# Substitutions in an antibody Fv against a Brevibacillus PDC sensor domain-containing protein

Target, a PDC sensor domain-containing protein from Brevibacillus: MITSPPELLQSISQAWMEETDELEAVWLNQTNGDFLHSLPPAGIINAKRRPWFAGALQDELYISAPYVSAITKRPCVTISILLKDSDGTPQGILGTDIRCHMI

Starting Fv, with heavy (H:) and light (L:) chains each numbered sequentially: VH: EVQLVESGGGLVQPGGSLRLSCAASGFTFSDYAIHWVRQAPGKGLEWVAVVSTRSGGTNYADSVKGRFTISADTSKNTAYLQMNSLRAEDTAVYYCSRSPIFLGDHLDYWGQGTLVTVSS VL: DIQMTQSPSSLSASVGDRVTITCRASQDTYTYPAWYQQKPGKAPKLLIYSDDNLESGVPSRFSGSRSGTDFTLTISSLQPEDFATYYCQQFDEDTYIFTFGQGTKVEIK

Predicted complex (target, then binder):
Amino acid sequence: MITSPPELLQSISQAWMEETDELEAVWLNQTNGDFLHSLPPAGIINAKRRPWFAGALQDELYISAPYVSAITKRPCVTISILLKDSDGTPQGILGTDIRCHMI
Amino acid sequence: EVQLVESGGGLVQPGGSLRLSCAASGFTFSDYAIHWVRQAPGKGLEWVAVVSTRSGGTNYADSVKGRFTISADTSKNTAYLQMNSLRAEDTAVYYCSRSPIFLGDHLDYWGQGTLVTVSS
Amino acid sequence: DIQMTQSPSSLSASVGDRVTITCRASQDTYTYPAWYQQKPGKAPKLLIYSDDNLESGVPSRFSGSRSGTDFTLTISSLQPEDFATYYCQQFDEDTYIFTFGQGTKVEIK
Repeated sequence: MITSPPELLQSISQAWMEETDELEAVWLNQTNGDFLHSLPPAGIINAKRRPWFAGALQDELYISAPYVSAITKRPCVTISILLKDSDGTPQGILGTDIRCHMI
Repeated sequence: EVQLVESGGGLVQPGGSLRLSCAASGFTFSDYAIHWVRQAPGKGLEWVAVVSTRSGGTNYADSVKGRFTISADTSKNTAYLQMNSLRAEDTAVYYCSRSPIFLGDHLDYWGQGTLVTVSS
Repeated sequence: DIQMTQSPSSLSASVGDRVTITCRASQDTYTYPAWYQQKPGKAPKLLIYSDDNLESGVPSRFSGSRSGTDFTLTISSLQPEDFATYYCQQFDEDTYIFTFGQGTKVEIK
């Protein structure tokens, strides 16, 4: 279970998004699917039913097919990874939405 | 305190134009998309349009496509609905509402609405 | 496009009754309907999002559930203040279109 302070998670994720223009969103789930952190804030409280959550939990790495956002009209991909401790025990899921550069 | 305040409603003749405004306060504007939803007298709710406050991307219901334009001005925390070629069936209370821009599938706050009447 | 068929169009019930309202979506999606309450002359108010999550300040007598493409709002013990019209709403994430059911008017006997 991830126990990092909320203000530290906010600062790290905000800095990452400011440094990387292609990063549209970044978030962190507990292994039960609950959102621990999200930037922008997520509209749902649990991600258990999302393909990117289940996929990372099962296969350690999930990469969506490229899709076109209906609202931004830009190509996007979702990438999520299983976070493990030094013993290999699952701790959480880190997820990102990344803008694809198709040209 | 979250607020969405609609303005700009009124009486207009068929074929006319009207611009509605939705002034937002009490939340981070860029965390939400802004919607218009309308309700004709005695009828149900009809979703009209959405604008992303981050990309400026939009989408519209088929019933208004080509006649209405939604936009957002992030410097004023305000969304607009420009309504052209108005018809009698556009008569409704127009509500401004918001959805989380990330993983939002619901409209979590609504303004009180502004009445648009299209009549000869 | 997702179509939402809401039933019944209206119902009458007594205080204390269990009330059930159903919406059927024309297609299955990863998203869940939201449910809204609207009292006469007022804006709609979000009750439930993501199938069964109560919005802050909504009484626990309201609950949502899902079976396939059928979505149900239940009021476990109807109160006088629950006299209102209820709407379901679905989101189509592929097209970014929101769709409402036609509404259910709940009247107190």

All structures and binding outcomes described here were computed, and none was measured experimentally.

## H:I101Q, H:F102L and L:S50Y

In CDR-H3, H:Ile101 touched target Pro40, while H:Phe102 lay against target Ala25, Trp27, Pro40 and Ala42 and shared a backbone hydrogen bond with Gly43. L:Ser50 in CDR-L2 grazed target Ile44. Replacing all three caused a large predicted loss. The mutant could not be placed reliably, so no contacts could explain it.

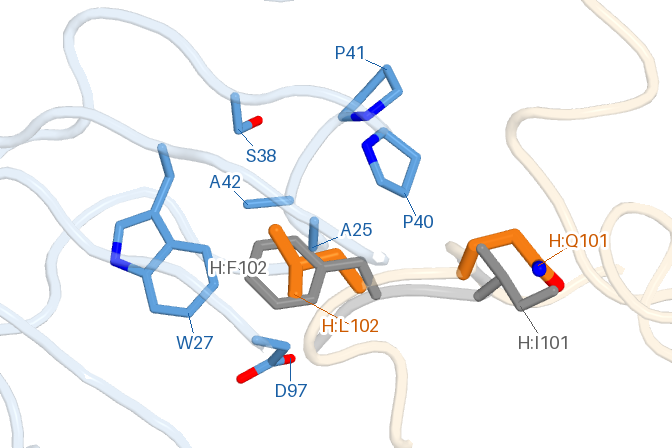
H:F102L and H:I101Q, with old side chains gray, new ones orange and target residues, including Trp27 and Pro40, blue. Only one of the repeated predictions is pictured each time, with dashes for its possible hydrogen bonds; only those that persist from model to model count as bonds in the text.

## H:G104L, L:T31V and L:E93W

H:Gly104 (CDR-H3) and L:Thr31 (CDR-L1) brushed target Gly43 and Arg50, respectively, and L:Glu93 (CDR-L3) formed a salt bridge with Arg50. Predicted affinity fell sharply relative to the start. No dependable binding geometry emerged; crowding at the former glycine or loss of the charge pair may have contributed.

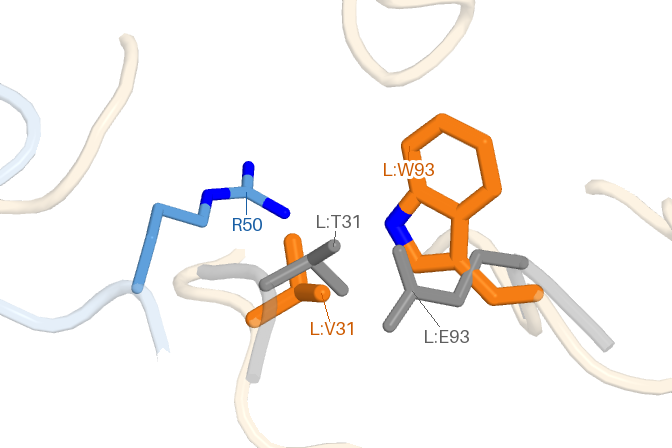
L:E93W and L:T31V near target Arg50, superimposed on the earlier design's pose.

## L:Y96F

This substitution removed the hydroxyl from L:Tyr96, a CDR-L3 residue resting on target Ala70 and Ile71. Predicted affinity increased, and the mutant became the current lead. The new ring met target Val68 and Ala70, while target Ile71 gained contacts with H:Ile101 and H:Phe102 and a hydrogen bond between its backbone and H:Ser52. This nonpolar patch probably suited a less polar ring.

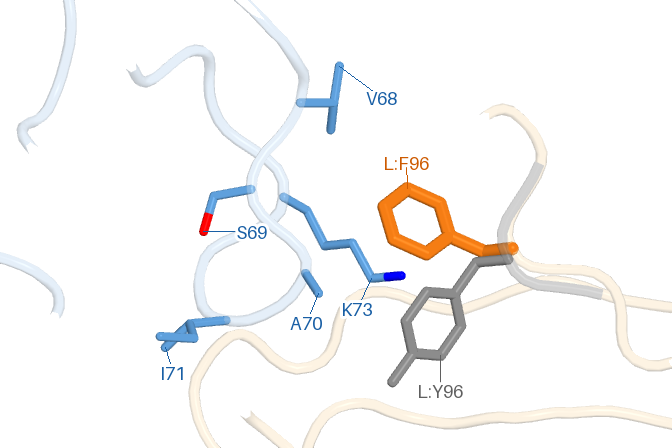
L:Y96F beside target Val68, Ala70 and Ile71.

## H:D31M, H:L103I and L:N53Y

H:Asp31 (CDR-H1) contacted target Pro41, H:Leu103 (CDR-H3) target Phe35 and Ile44, and L:Asn53 (CDR-L2) target Ile45. The combination was computed to be strongly unfavorable. Each replacement kept those partners, but H:Ile101 lost its packing and H:Ser52 its hydrogen bond. The differently branched isoleucine may have shifted CDR-H3, although its effect was not isolated.

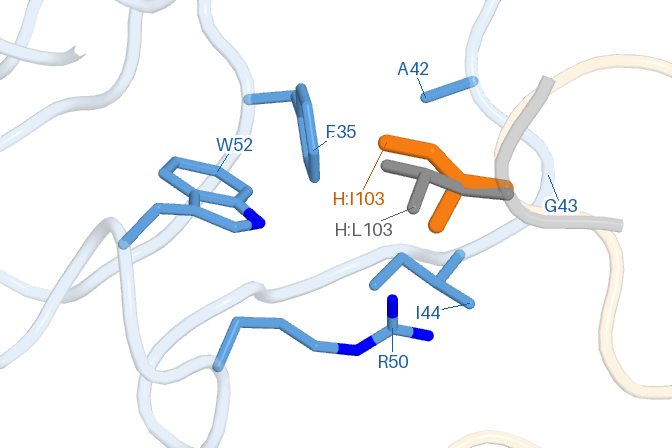
H:L103I beside target Phe35 and Ile44.

## H:S52D, H:P100Y and L:D94K

H:Ser52 (CDR-H2) hydrogen-bonded to target Ile71, H:Pro100 (CDR-H3) touched target Gly43, and L:Asp94 (CDR-L3) had no stable partner. A predicted gain followed, and all three substitutions joined the current lead. H:Tyr100 spread across target Pro41, Ala42 and Gly43, whereas H:Asp52 and L:Lys94 made only glancing contacts. Broader coverage of this target loop plausibly outweighed the lost hydrogen bond, but no single substitution could be credited.

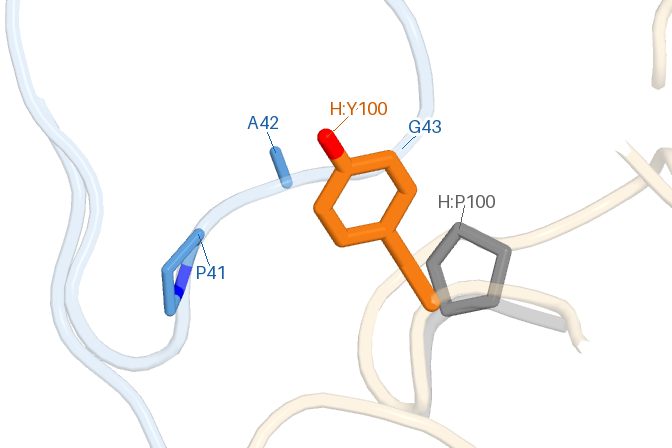
H:P100Y alongside target Pro41, Ala42 and Gly43.

## L:E55Q

This substitution neutralized L:Glu55, a CDR-L2 residue without lasting target contact. Predicted affinity was essentially unchanged, and the current lead stood. The glutamine also stayed clear of the target, suggesting that charge mattered little here.

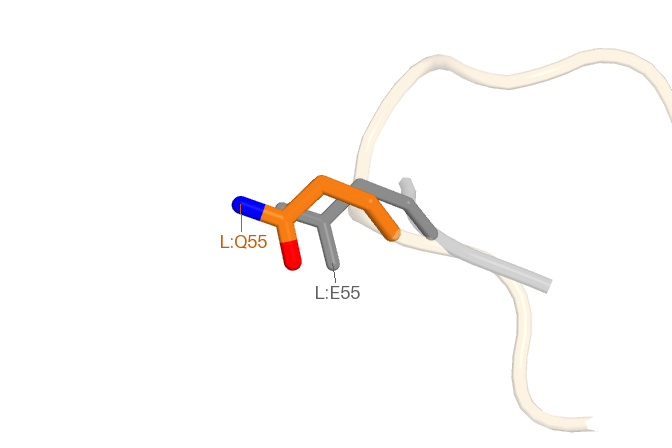
L:E55Q, with no target residue near enough to draw.

## L:Y32V, L:Y49P and L:F96L

L:Tyr32 (CDR-L1) lay against target Ile44 and Arg49 and hydrogen-bonded to the Asn46 backbone. Framework L:Tyr49 grazed target Ile45, and L:Phe96 now covered target Ala70 and Ile71. Predicted affinity decreased. L:Leu96 kept those partners, but L:Val32 only skimmed target Arg49 and L:Pro49 lost contact. Light-chain salt bridges to target Arg49 and Arg50 also disappeared, and a new one from H:Asp105 to Arg50 apparently did not compensate.

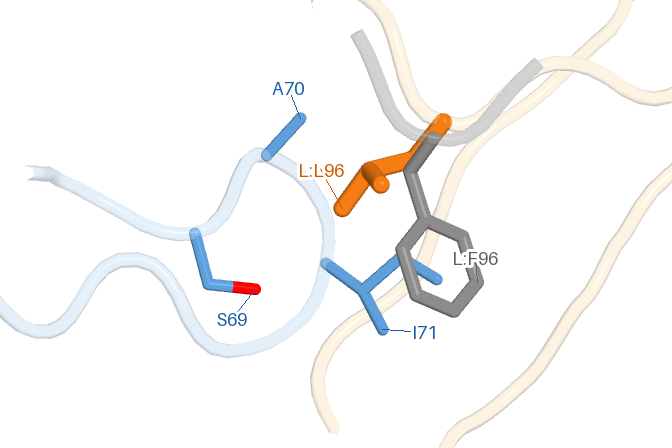
L:F96L near target Ser69, Ala70 and Ile71.

## L:F96M

Methionine replaced the L:Phe96 ring on target Ala70 and Ile71. The exchange was computed to be unfavorable. Both contacts persisted, so the difference may lie in a flexible chain fitting less snugly than a rigid, flat ring.

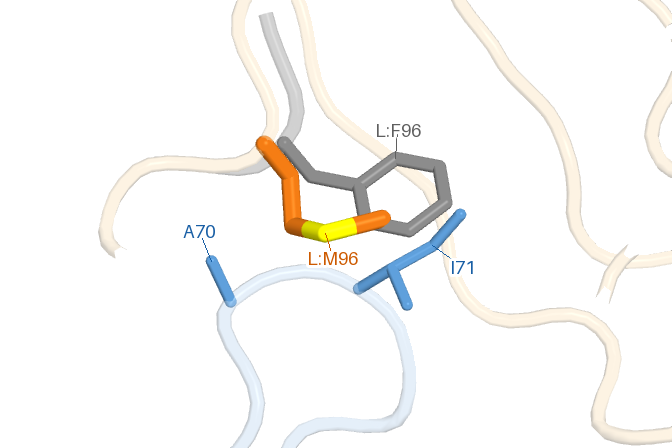
L:F96M against target Ala70 and Ile71.

## H:F102V, H:D105S and L:Y32N

H:Phe102 reached target Ala25 and Trp27, nearby H:Asp105 brushed target Ile44, and L:Tyr32 leaned on target Ile44 and Arg49. The predicted loss was large. H:Val102 retained the backbone hydrogen bond but fell short of Ala25 and Trp27, H:Ser105 lost contact, and L:Asn32 hydrogen-bonded to Arg49. Reduced nonpolar packing was a likely cause.

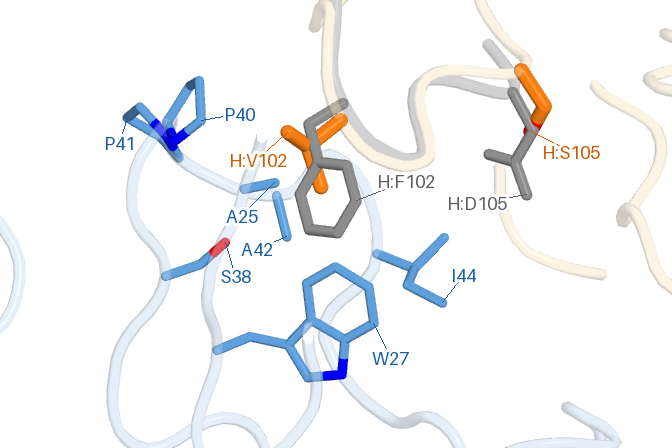
H:F102V and H:D105S with target Ala25, Trp27 and Ile44.

## H:T53G and L:Y32G

Glycines replaced H:Thr53 (CDR-H2), which had no persistent target partner, and L:Tyr32, which engaged target Ile44, Asn46 and Arg49. The pair was computed to be favorable and entered the current lead. Neither glycine held a target contact, but H:His106 now met target Gly43 and L:Tyr30 met target Pro51. Added room or backbone freedom may have let the loops settle, though the contacts gave no clear explanation.

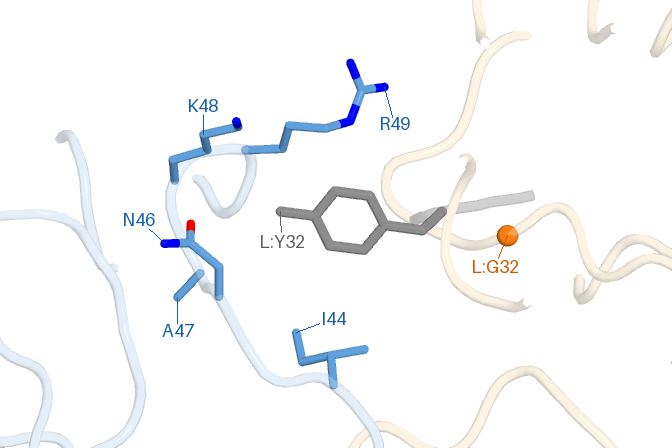
L:Y32G near target Ile44, Asn46 and Arg49.

## H:L103H, L:Y30F and L:T31V

H:Leu103 sat against target Phe35 and Ile44. In CDR-L1, L:Tyr30 touched target Arg50 and Pro51, and L:Thr31 grazed Arg50. The mutant showed a predicted loss. H:His103 contacted Ile44 and Arg50 but not Phe35, while L:Phe30 kept Pro51 and L:Val31 remained marginal. Polar histidine may have been a poor match for the leucine's hydrophobic site.

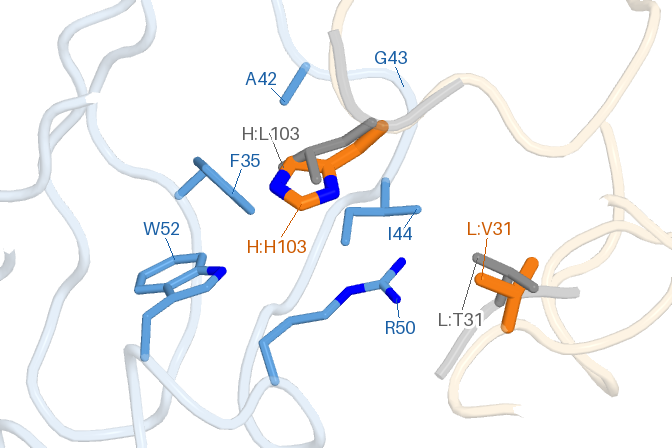
H:L103H and L:T31V with target Phe35, Ile44 and Arg50.

## H:R54K, H:Y100T and L:T31D

H:Arg54 (CDR-H2) lightly touched target Met17, Glu24 and Pro40, H:Tyr100 spanned target Pro41 to Gly43, and L:Thr31 bordered target Arg50. Predicted affinity decreased. L:Asp31 gained a salt bridge to Arg50 and H:Thr100 a hydrogen bond to the Gly43 backbone, but the threonine missed Pro41 and Ala42. New polar bonds, which carry a cost in displaced water, perhaps could not replace the ring's packing.

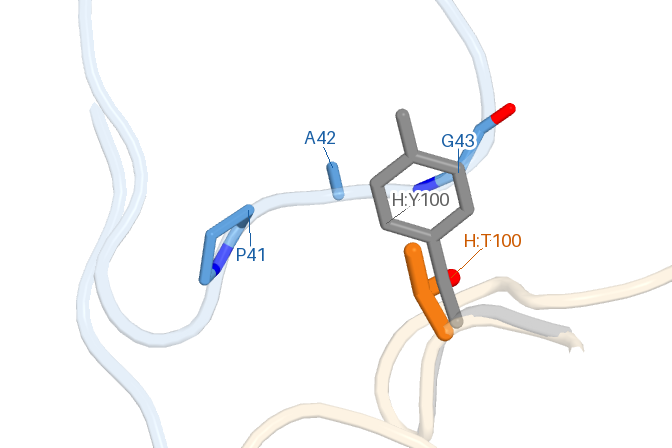
H:Y100T beside target Pro41, Ala42 and Gly43.

## H:Y100P, H:L103G and L:E93F

H:Tyr100 covered target Pro41 to Gly43, H:Leu103 met target Phe35 and Ile44, and L:Glu93 paired with target Arg50. Changing them together was computed to be highly unfavorable. The mutant's placement was uncertain, possibly because two packing groups and a charge pair were removed at once.

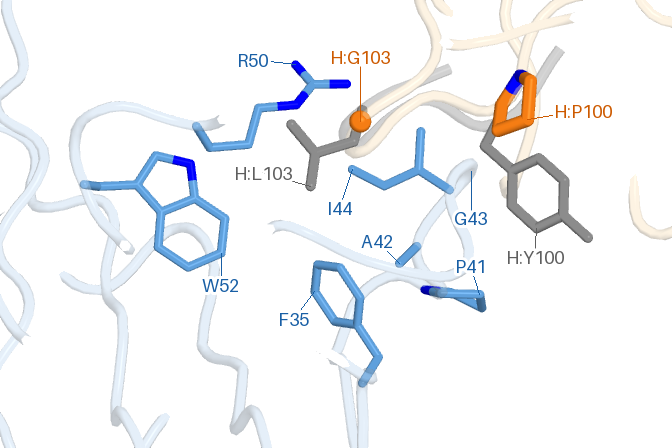
H:L103G and H:Y100P with target Phe35, Pro41 and Ile44.

## L:F96L

Leucine again replaced L:Phe96 on target Ala70 and Ile71, this time alone. The result was a predicted loss. Leucine kept both partners and added target Ser69, so, as with methionine, ring shape seemed to matter beyond hydrophobicity.

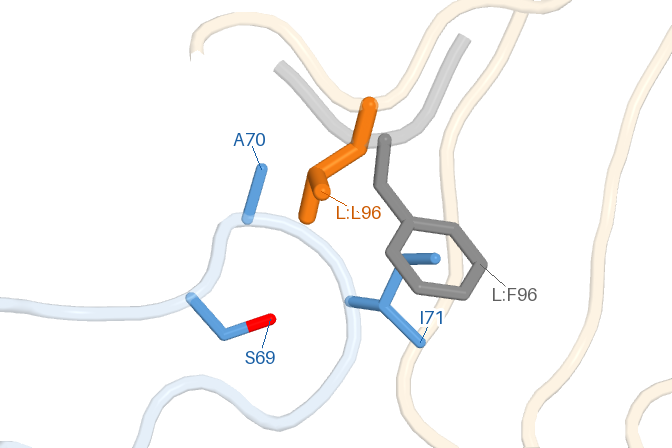
L:F96L against target Ser69, Ala70 and Ile71.

## L:Y30A

L:Tyr30, lying on target Arg50 and Pro51, was shortened to alanine. Predicted affinity stayed about level, and the current lead was retained. Alanine merely brushed target Arg49 and Arg50, implying that the tyrosine's contacts had contributed little overall.

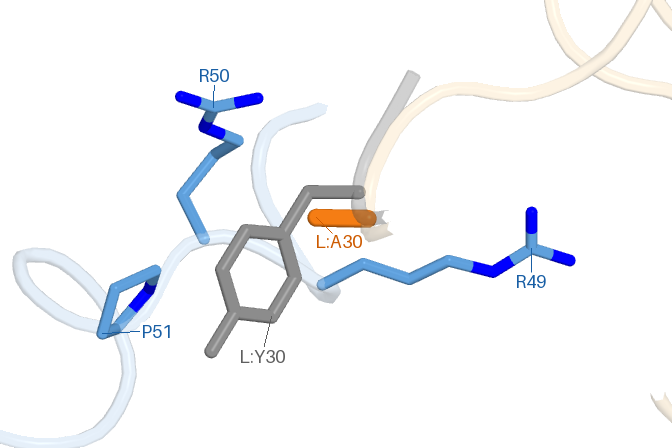
L:Y30A near target Arg49, Arg50 and Pro51.

## H:F102L and L:Y30R

H:Phe102 nestled among target Ala25, Trp27, Pro40 and Ala42, while L:Tyr30 touched target Arg50 and Pro51. Predicted affinity decreased. H:Leu102 preserved the ring's partners, and L:Arg30 kept only Pro51. Either a looser leucine fit or a positive charge near the target's arginines could have been responsible.

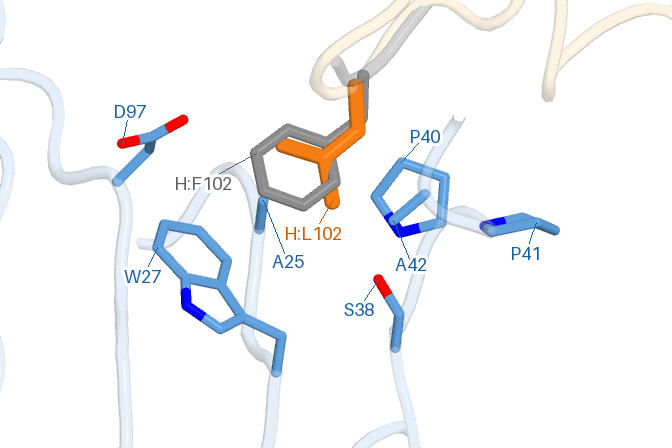
H:F102L among target Ala25, Trp27, Pro40 and Ala42.

## H:L103G

This substitution deleted the H:Leu103 side chain that rested on target Phe35 and Ile44. On its own, it produced a large predicted loss. Glycine scarcely reached target Gly43 and Ile44, and H:Phe102 traded target Ala25 for Phe35. The leucine probably both filled a hydrophobic site and held its neighbor in position.

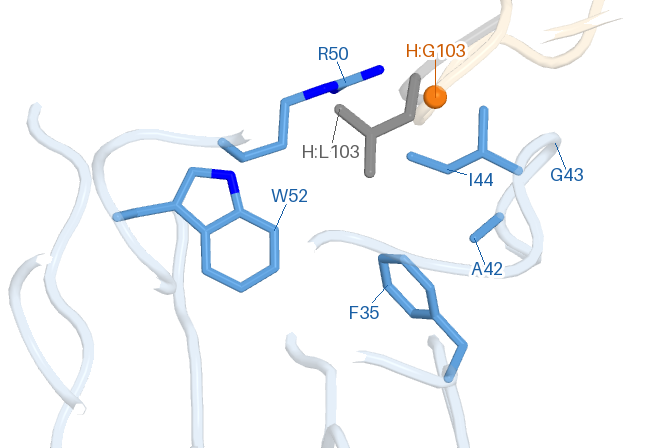
H:L103G beside target Phe35, Gly43 and Ile44.

## H:Y100L and H:F102L

Leucines replaced H:Tyr100, on target Pro41 to Gly43, and H:Phe102, beside target Ala25 and Trp27. The pair was computed to be unfavorable. H:Leu102 kept the ring's partners and added Pro41, but H:Leu100 reached only Gly43, which H:His106 no longer contacted. Broad aromatic faces seemed to suit this surface better.

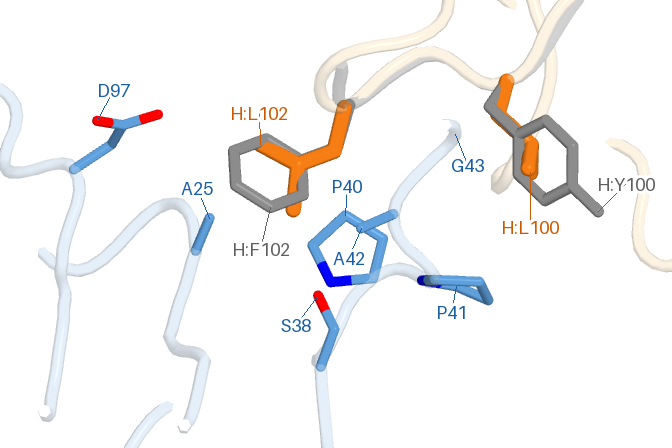
H:F102L and H:Y100L with target Ala25, Pro41 and Gly43.

## The final design and what the target favors

The best design carried L:Y96F, H:S52D, H:P100Y, L:D94K, H:T53G and L:Y32G, with a confidently modelled interface and a large predicted gain over the start.

Final sequence: VH: EVQLVESGGGLVQPGGSLRLSCAASGFTFSDYAIHWVRQAPGKGLEWVAVVDGRSGGTNYADSVKGRFTISADTSKNTAYLQMNSLRAEDTAVYYCSRSYIFLGDHLDYWGQGTLVTVSS VL: DIQMTQSPSSLSASVGDRVTITCRASQDTYTGPAWYQQKPGKAPKLLIYSDDNLESGVPSRFSGSRSGTDFTLTISSLQPEDFATYYCQQFDEKTFIFTFGQGTKVEIK

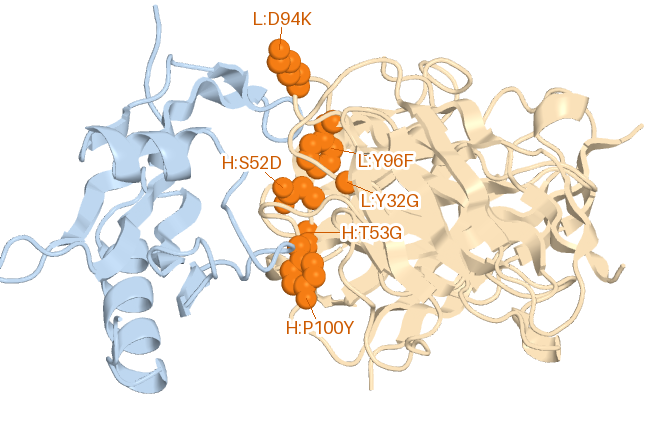
The final complex, with the target pale blue, the binder pale orange and side chains that differ from the start as orange spheres.

The predictions favored a hydrophobic CDR-H3 along the target loop from Pro40 to Ile44, supported by CDR-L3. Single substitutions gave the firmest evidence: H:Leu103 against target Phe35 and Ile44, and L:Phe96, rather than tyrosine, leucine or methionine, against target Ala70 and Ile71. Combined substitutions also pointed to aromatic rings at H:Tyr100, over target Pro41 to Gly43, and H:Phe102, beside target Ala25 and Trp27. More tentatively, they supported acidic L:Glu93 opposite target Arg50.

The CDR-L1 rings of L:Tyr30 and L:Tyr32 appeared dispensable. The predictions argued against shrinking the central hydrophobic side chains, making them polar, or exchanging their rings for aliphatic chains, even when the same target residues stayed within reach.